Researcher: An aspartate in a target loop has several binder side chains gathered around it. The target is an N-acetyltransferase domain-containing protein from Listeria, and the binder is a nanobody, numbered sequentially rather than by an antibody scheme.

Target: MIIRMEQPKDYQAIRHLNEQAFKGSVEADLIEKIRDSEHYQPGLSLVAEAEDGSIVGYIMFSEISLQTENKSRFILGLAPLAVLPEFQGSRIGSRLMEEGIRLSREKAYPAVAVLGHADYYPRFGFITSETFGIPAPFDVPAEYYMLLELYDGSLENLQGTIQYPEAFTAND

Starting nanobody: QLQLVESGGGLVQAGGSLRLSCTASGSVALAGWFRQGPGKEREFVAYIFWDDASTYYADSVKGRFTISRDNAKNTLYLQMNSLKSEDTAVYYCAAFQSHAVKKQVWGKGTRVTVSS

Modelled complex:
């Protein structure tokens, strides 16, 4: 199994994978909207390819905004993370996460934000966004909205609010 | 397009029980209950992840309230036991269709009144 950047040849398989993993089209539609937007980061959208060439996992990191008193800057939003149901529990999700984080550091982004299970993301160093003075941008328990600093102190003095591009909030 | 409809509110005496329901018109990834008492800010009550049914509760309701969901009926429940007058509020259902899509949808609420 290899972790690699997505390519246009993968797009149908990625759609199918997300539809199977989430039992619906909402996440696949989001991916396609982001690809068409200025926030898309092609080097930060990754597939897990099995030995037989099938696409069994997917992760996307894309640009979102952090608005501080002084200015706006880009951080990364993690969404979605998908693994085919029959491959869940096989570390594919962890390998996608680890490689995506590594590449995000190489691109010098300061942080990654995620909405998700409070018992999964902390293993990768995510902690609640409120720890950094950055509240969740919607009404959820604080434990569900987390940030990962990509380098030591990268969120120091960046208290503010996170704004998601319209692609993340539109239901077309 | 996701719509949430609450039901099950009403008048109950202190120490009593009520069960609230919230029916969703489409898929849900995580959902929960909030409440707003007279003259108060809306506050968190409980959340549930739809996939594995893991739950989170506000301290004020732990041990008294149970959140659950029924996949077949696409319905979220809140079982409220040992009700107190301070539980009097309008209870709102809220949900995300997906962890990835950052739009939170709210129901119109159902009123619960706990009399002493």
């Amino acid at each position: 199994m290899i972790i690699r950047m997505e390519q246009p040849k993968d797009y149908q398989a990625i759609r199918h994978l997300n539809e199977q993993a989430f039992k619906g089209s909402v996440e696949a539609d989001l991916i396609e909207k982001i690809r068409d937007s200025e926030h898309y980061q092609p080097g930060l959208s990754l597939v897990a390819e099995a030995e037989d060439g099938s696409i069994v996992g997917y992760i996307m990191f894309s640009e979102i905004s952090l608005q501080t008193e002084n200015k706006s800057r880009f951080i990364l939003g993690l969404a979605p993370l998908a693994v085919l149901p029959e491959f869940q529990g096989s570390r594919i999700g962890s390998r996608l996460m680890e490689e995506g984080i590594r590449l995000s550091r190489e691109k010098a982004y300061p942080a990654v934000a995620v909405l998700g299970h409070a018992d999964y993301y902390p293993r990768f160093g995510f902690i609640t966004s409120e720890t950094f003075g950055i509240p969740a941008p919607f009404d959820v328990p604080a434990e569900y909205y987390m940030l990962l600093e990509l380098y030591d102190g990268s969120l120091e003095n960046l208290q503010g609010t996170i704004q998601y591009p319209e692609a993340f909030t539109a239901n077309d | 397009q996701l719509q949430l409809v609450e039901s099950g509110g009403g008048l109950v005496q202190a120490g009593g029980s009520l069960r609230l329901s919230c029916t969703a018109s489409g898929s849900v990834a995580l959902a929960g209950w909030f409440r707003q008492g007279p003259g108060k800010e809306r506050e968190f009550v409980a959340y549930i992840f739809w996939d594995d049914a893991s739950t989170y509760y506000a301290d004020s309701v732990k041990g008294r309230f149970t959140i659950s969901r029924d996949n077949a009926k696409n319905t979220l429940y809140l079982q409220m036991n040992s009700l107190k007058s301070e539980d009097t509020a309008v209870y709102y259902c809220a949900a995300f269709q997906s962890h990835a899509v950052k739009k939170q949808v709210w129901g119109k609420g159902t009123r619960v009144t706990v009399s002493s």

Modeller: That is target D139. All structures and binding changes here are computed from predicted interfaces, not measured. Each step edits the parent, the best design so far.

Researcher: What do F49W and K103R do to the nanobody?

Modeller: Predicted affinity rises sharply, and both edits enter the parent. W49 lies against target G116, H117 and Y144 as phenylalanine did, perhaps covering them more fully. R103 keeps target T169 and adds N171. This step alone cannot divide the credit.

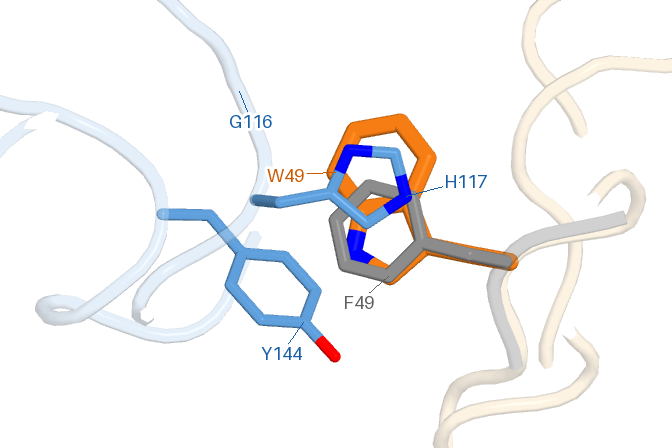
F49W beside target G116, H117 and Y144, with the old side chain gray, the new one orange and target residues blue. In every panel, a dashed line is a polar contact in that particular model; the text counts only contacts that most of the models share.

Researcher: What about Q104W?

Modeller: It is computed to be strongly unfavorable. Glutamine hydrogen-bonds to the backbone of target D139, whereas the variant cannot be placed reliably. The bulky ring may not fit there.

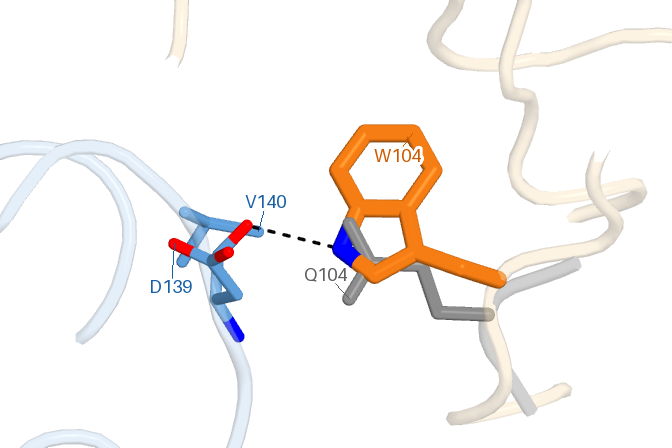
Q104W near target D139 and V140.

Researcher: And Y47R with W49P?

Modeller: The pair is predicted to bind far worse. Y47 hydrogen-bonds to the target's D139 backbone and touches V140, P141 and Y144, while W49 covers the adjoining patch. Without these rings, the binding arrangement is uncertain. Lost packing or backbone strain from proline could be responsible.

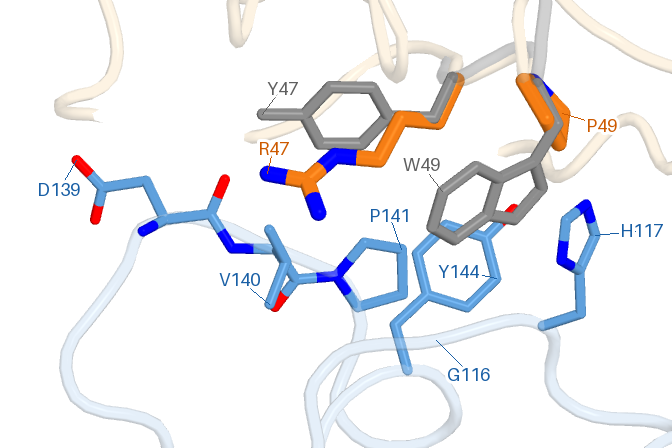
Y47R and W49P laid onto the parent's pose, with target G116, H117, D139, V140, P141 and Y144.

Researcher: How does R103K fare?

Modeller: Predicted affinity is about unchanged, so the parent keeps arginine. Lysine also meets target T169 and N171, and hydrogen-bonds to the latter. Since this variant is the start plus F49W alone, tryptophan accounts for the earlier gain.

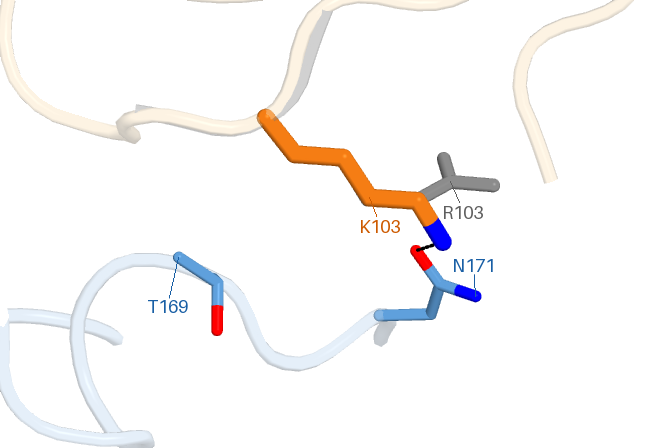
R103K beside target T169 and N171.

Researcher: What follows from D52L and T55W?

Modeller: Predicted affinity falls. L52 rests on target H117, which aspartate only grazed, and position 55 still scarcely reaches target Y144. H117 switches its hydrogen bond from binder D51 to S54, possibly a poor trade despite a new bond between binder W49 and target Y144.

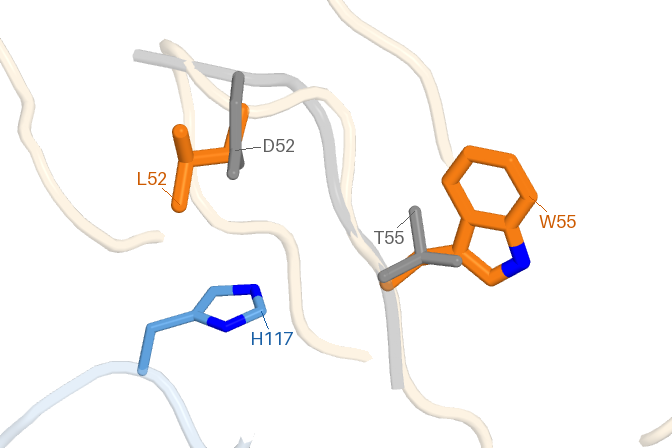
D52L and T55W with target H117.

Researcher: And R103G?

Modeller: This edit is computed to be unfavorable. Glycine gives up arginine's contacts with target T169 and N171, and binder A100 leaves target P80. As lysine and arginine both serve, a long side chain seems useful, though glycine may also loosen the loop.

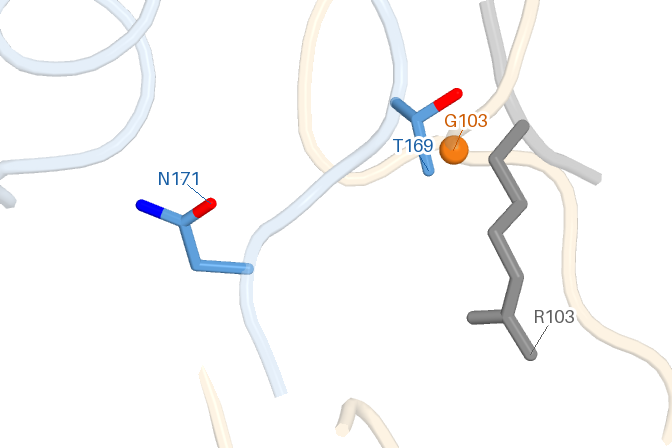
R103G near target T169 and N171.

Researcher: What does H99L do?

Modeller: It is predicted to bind better and joins the parent. Histidine only brushes target F22, E27, L115 and H117, while leucine settles against L115, plausibly a better hydrophobic match for that strand residue. Binder W49 also gains a hydrogen bond to target Y144.

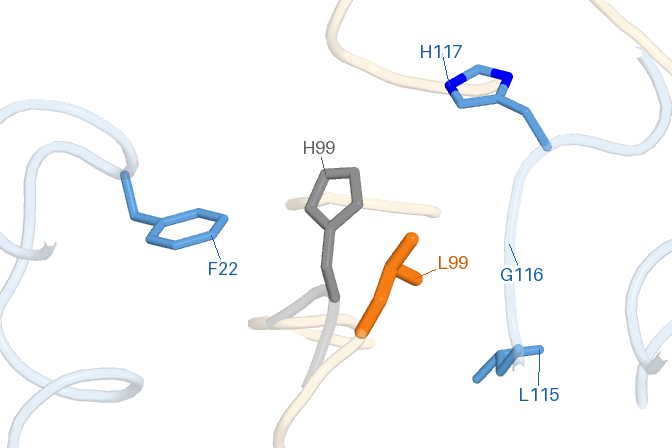
H99L among target F22, L115, G116 and H117.

Researcher: How about Y47F with Q104L?

Modeller: Together they are computed to be unfavorable. F47 keeps the ring contacts with target V140, P141 and Y144, and L104 touches target D139, but neither side chain can hydrogen-bond to its backbone. Losing both bonds is the likely cost, though neither edit is isolated.

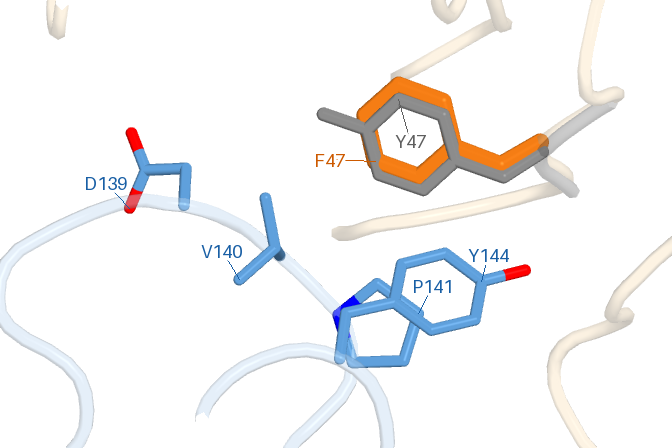
Y47F with target D139, V140, P141 and Y144.

Researcher: What happens with L30F and D51N?

Modeller: Predicted affinity falls steeply. Binder position 30 shifts from target Y144 to V140, and binder Y47 also loses Y144. Neutral N51 does not keep aspartate's hydrogen bond to target H117. Either edit could contribute.

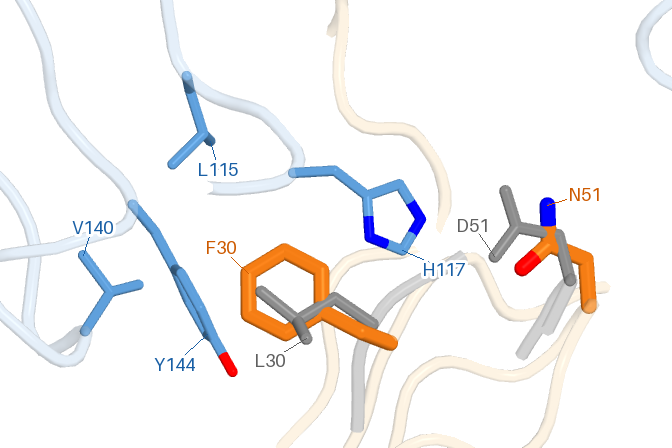
L30F and D51N with target L115, H117, V140 and Y144.

Researcher: And Y47W with V101A?

Modeller: That variant is predicted to bind worse. W47 retains target P141 and Y144 but loses V140 and the D139 backbone bond. The smaller A101 keeps the target's L30 but no longer reaches V26. Binder K102 and Q104 lose their hydrogen bonds too, suggesting a wider shift.

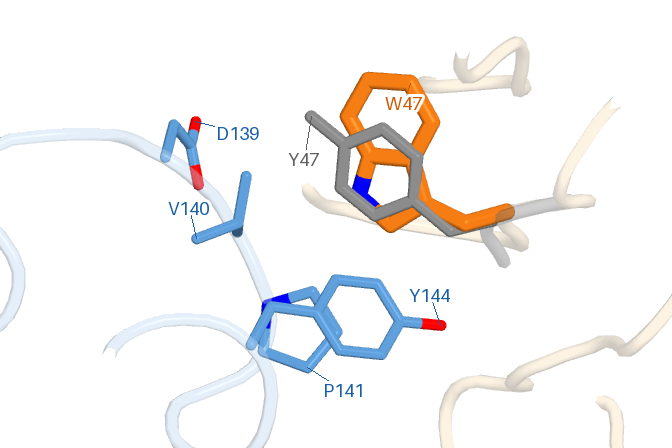
Y47W beside target D139, V140, P141 and Y144.

Researcher: What about K102Q?

Modeller: Predicted affinity falls. Like lysine, glutamine touches target F138, Y164 and F168 and keeps the backbone-to-backbone bond with F168, so local contacts do not explain it. The missing charge may matter, as may binder Q104 and W106 losing their hold on target D139.

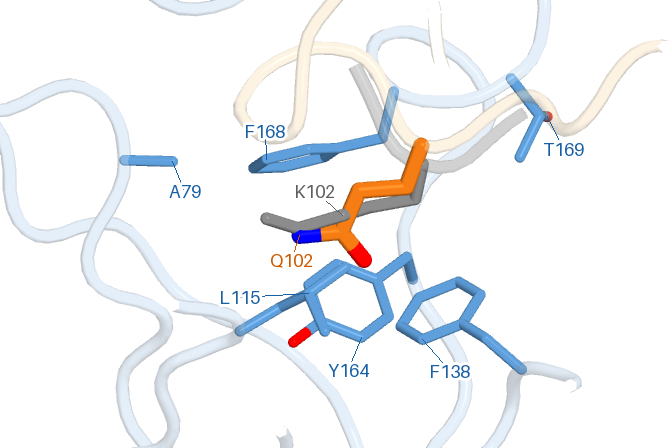
K102Q among target A79, L115, F138, Y164, F168 and T169.

Researcher: How do W49L and A100F fare?

Modeller: The combination is computed to be unfavorable. F100 adds target F22 and A79 to alanine's P80 contact, but L49 loses target G116 and the hydrogen bond to Y144. Binder Y47, Y56 and F96 each lose an interaction as well. These losses seem to outweigh the added packing.

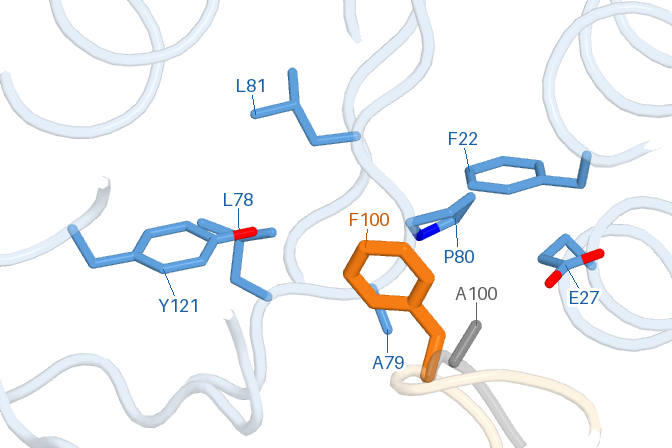
A100F with target F22, E27, L78, A79, P80, L81 and Y121.

Researcher: And L30W in the binder?

Modeller: It is predicted to bind much worse. Like phenylalanine, tryptophan meets target V140 instead of Y144. The hydrogen bonds from binder W49 to target Y144 and binder D51 to target H117 disappear, so a large ring here probably displaces its neighbors.

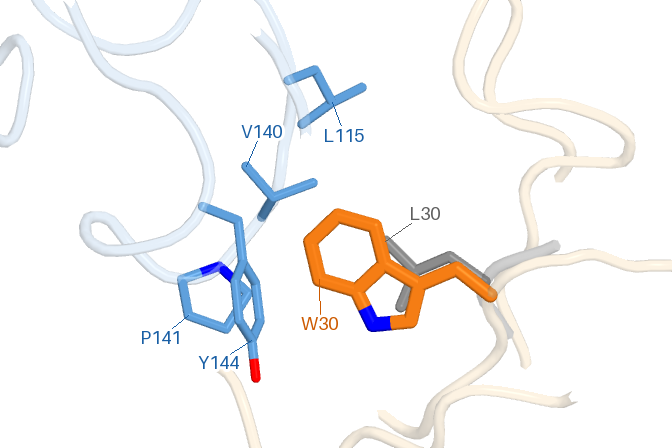
L30W near target L115, V140, P141 and Y144.

Researcher: What do T55I and F96I do?

Modeller: Predicted affinity falls sharply. F96 spans target L115, F138 and V140, whereas isoleucine reaches only L115. Position 55 loses just a glancing contact with target Y144, making the missing ring the likelier cause, though the edits are not separated.

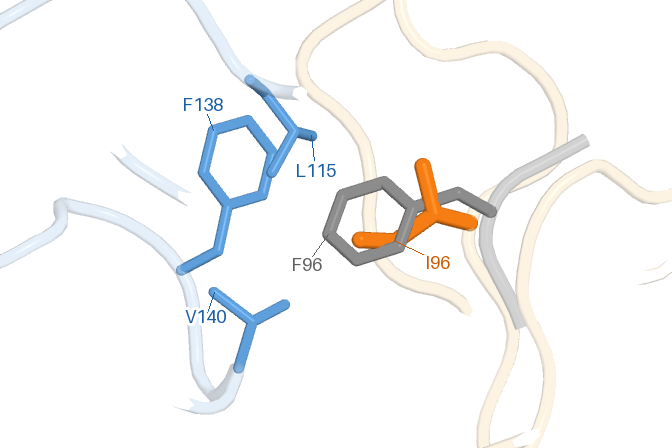
F96I beside target L115, F138 and V140.

Researcher: What about D51H?

Modeller: The edit is computed to be unfavorable. Histidine makes no stable target contact, and target H117 again bonds to binder S54 instead. Aspartate's carboxylate appears to be the better partner for that imidazole ring.

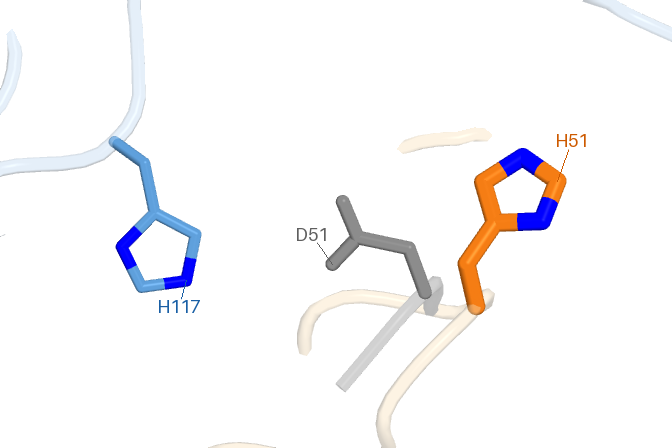
D51H with target H117.

Researcher: And K102F?

Modeller: This one is predicted to bind far worse. Phenylalanine keeps lysine's contacts and backbone bond and adds target L115, while binder W106 leaves target D139. The contacts hardly explain so large a drop. With glutamine also unfavorable, the site may prefer a flexible, positively charged side chain among its aromatic rings.

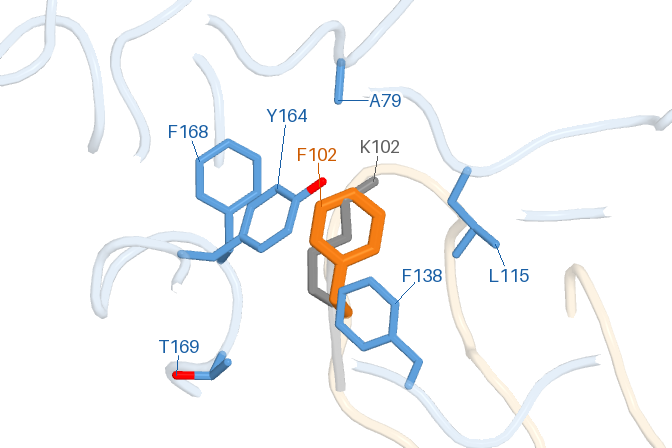
K102F among target A79, L115, F138, Y164, F168 and T169.

Researcher: Which design is best overall?

Modeller: The one carrying F49W, H99L and K103R. It is predicted to bind far better than the start, with moderate confidence in its modelled interface.

Final nanobody: QLQLVESGGGLVQAGGSLRLSCTASGSVALAGWFRQGPGKEREFVAYIWWDDASTYYADSVKGRFTISRDNAKNTLYLQMNSLKSEDTAVYYCAAFQSLAVKRQVWGKGTRVTVSS

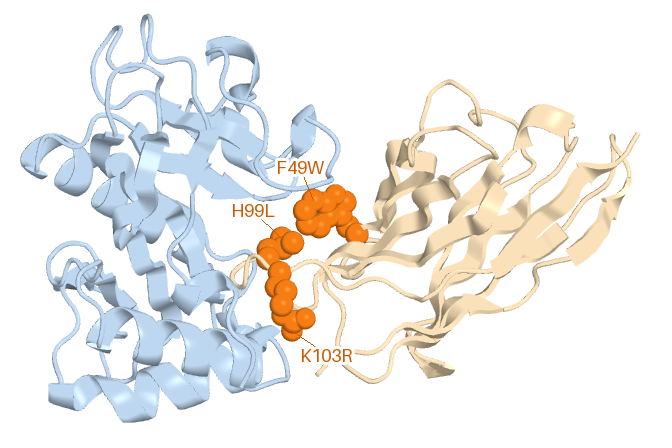
The whole final complex, with the target pale blue, the binder pale orange and side chains that differ from the start as orange spheres.

Researcher: What does this target want from a binder?

Modeller: The predictions favor hydrophobic packing framed by specific hydrogen bonds. For packing, they favor binder W49 over target G116, H117 and Y144, leucine at 99 against target L115, and probably phenylalanine at 96 across target L115, F138 and V140. For polar contacts, they favor binder Y47 and Q104 bonding to the target's D139 backbone, and binder D51 paired with target H117. Lysine is preferred at binder position 102, while 103 accepts lysine or arginine.

They argue against aromatic rings at binder positions 30 and 102, tryptophan at 104, glycine at 103, and giving up those hydrogen bonds in exchange for more hydrophobic contact.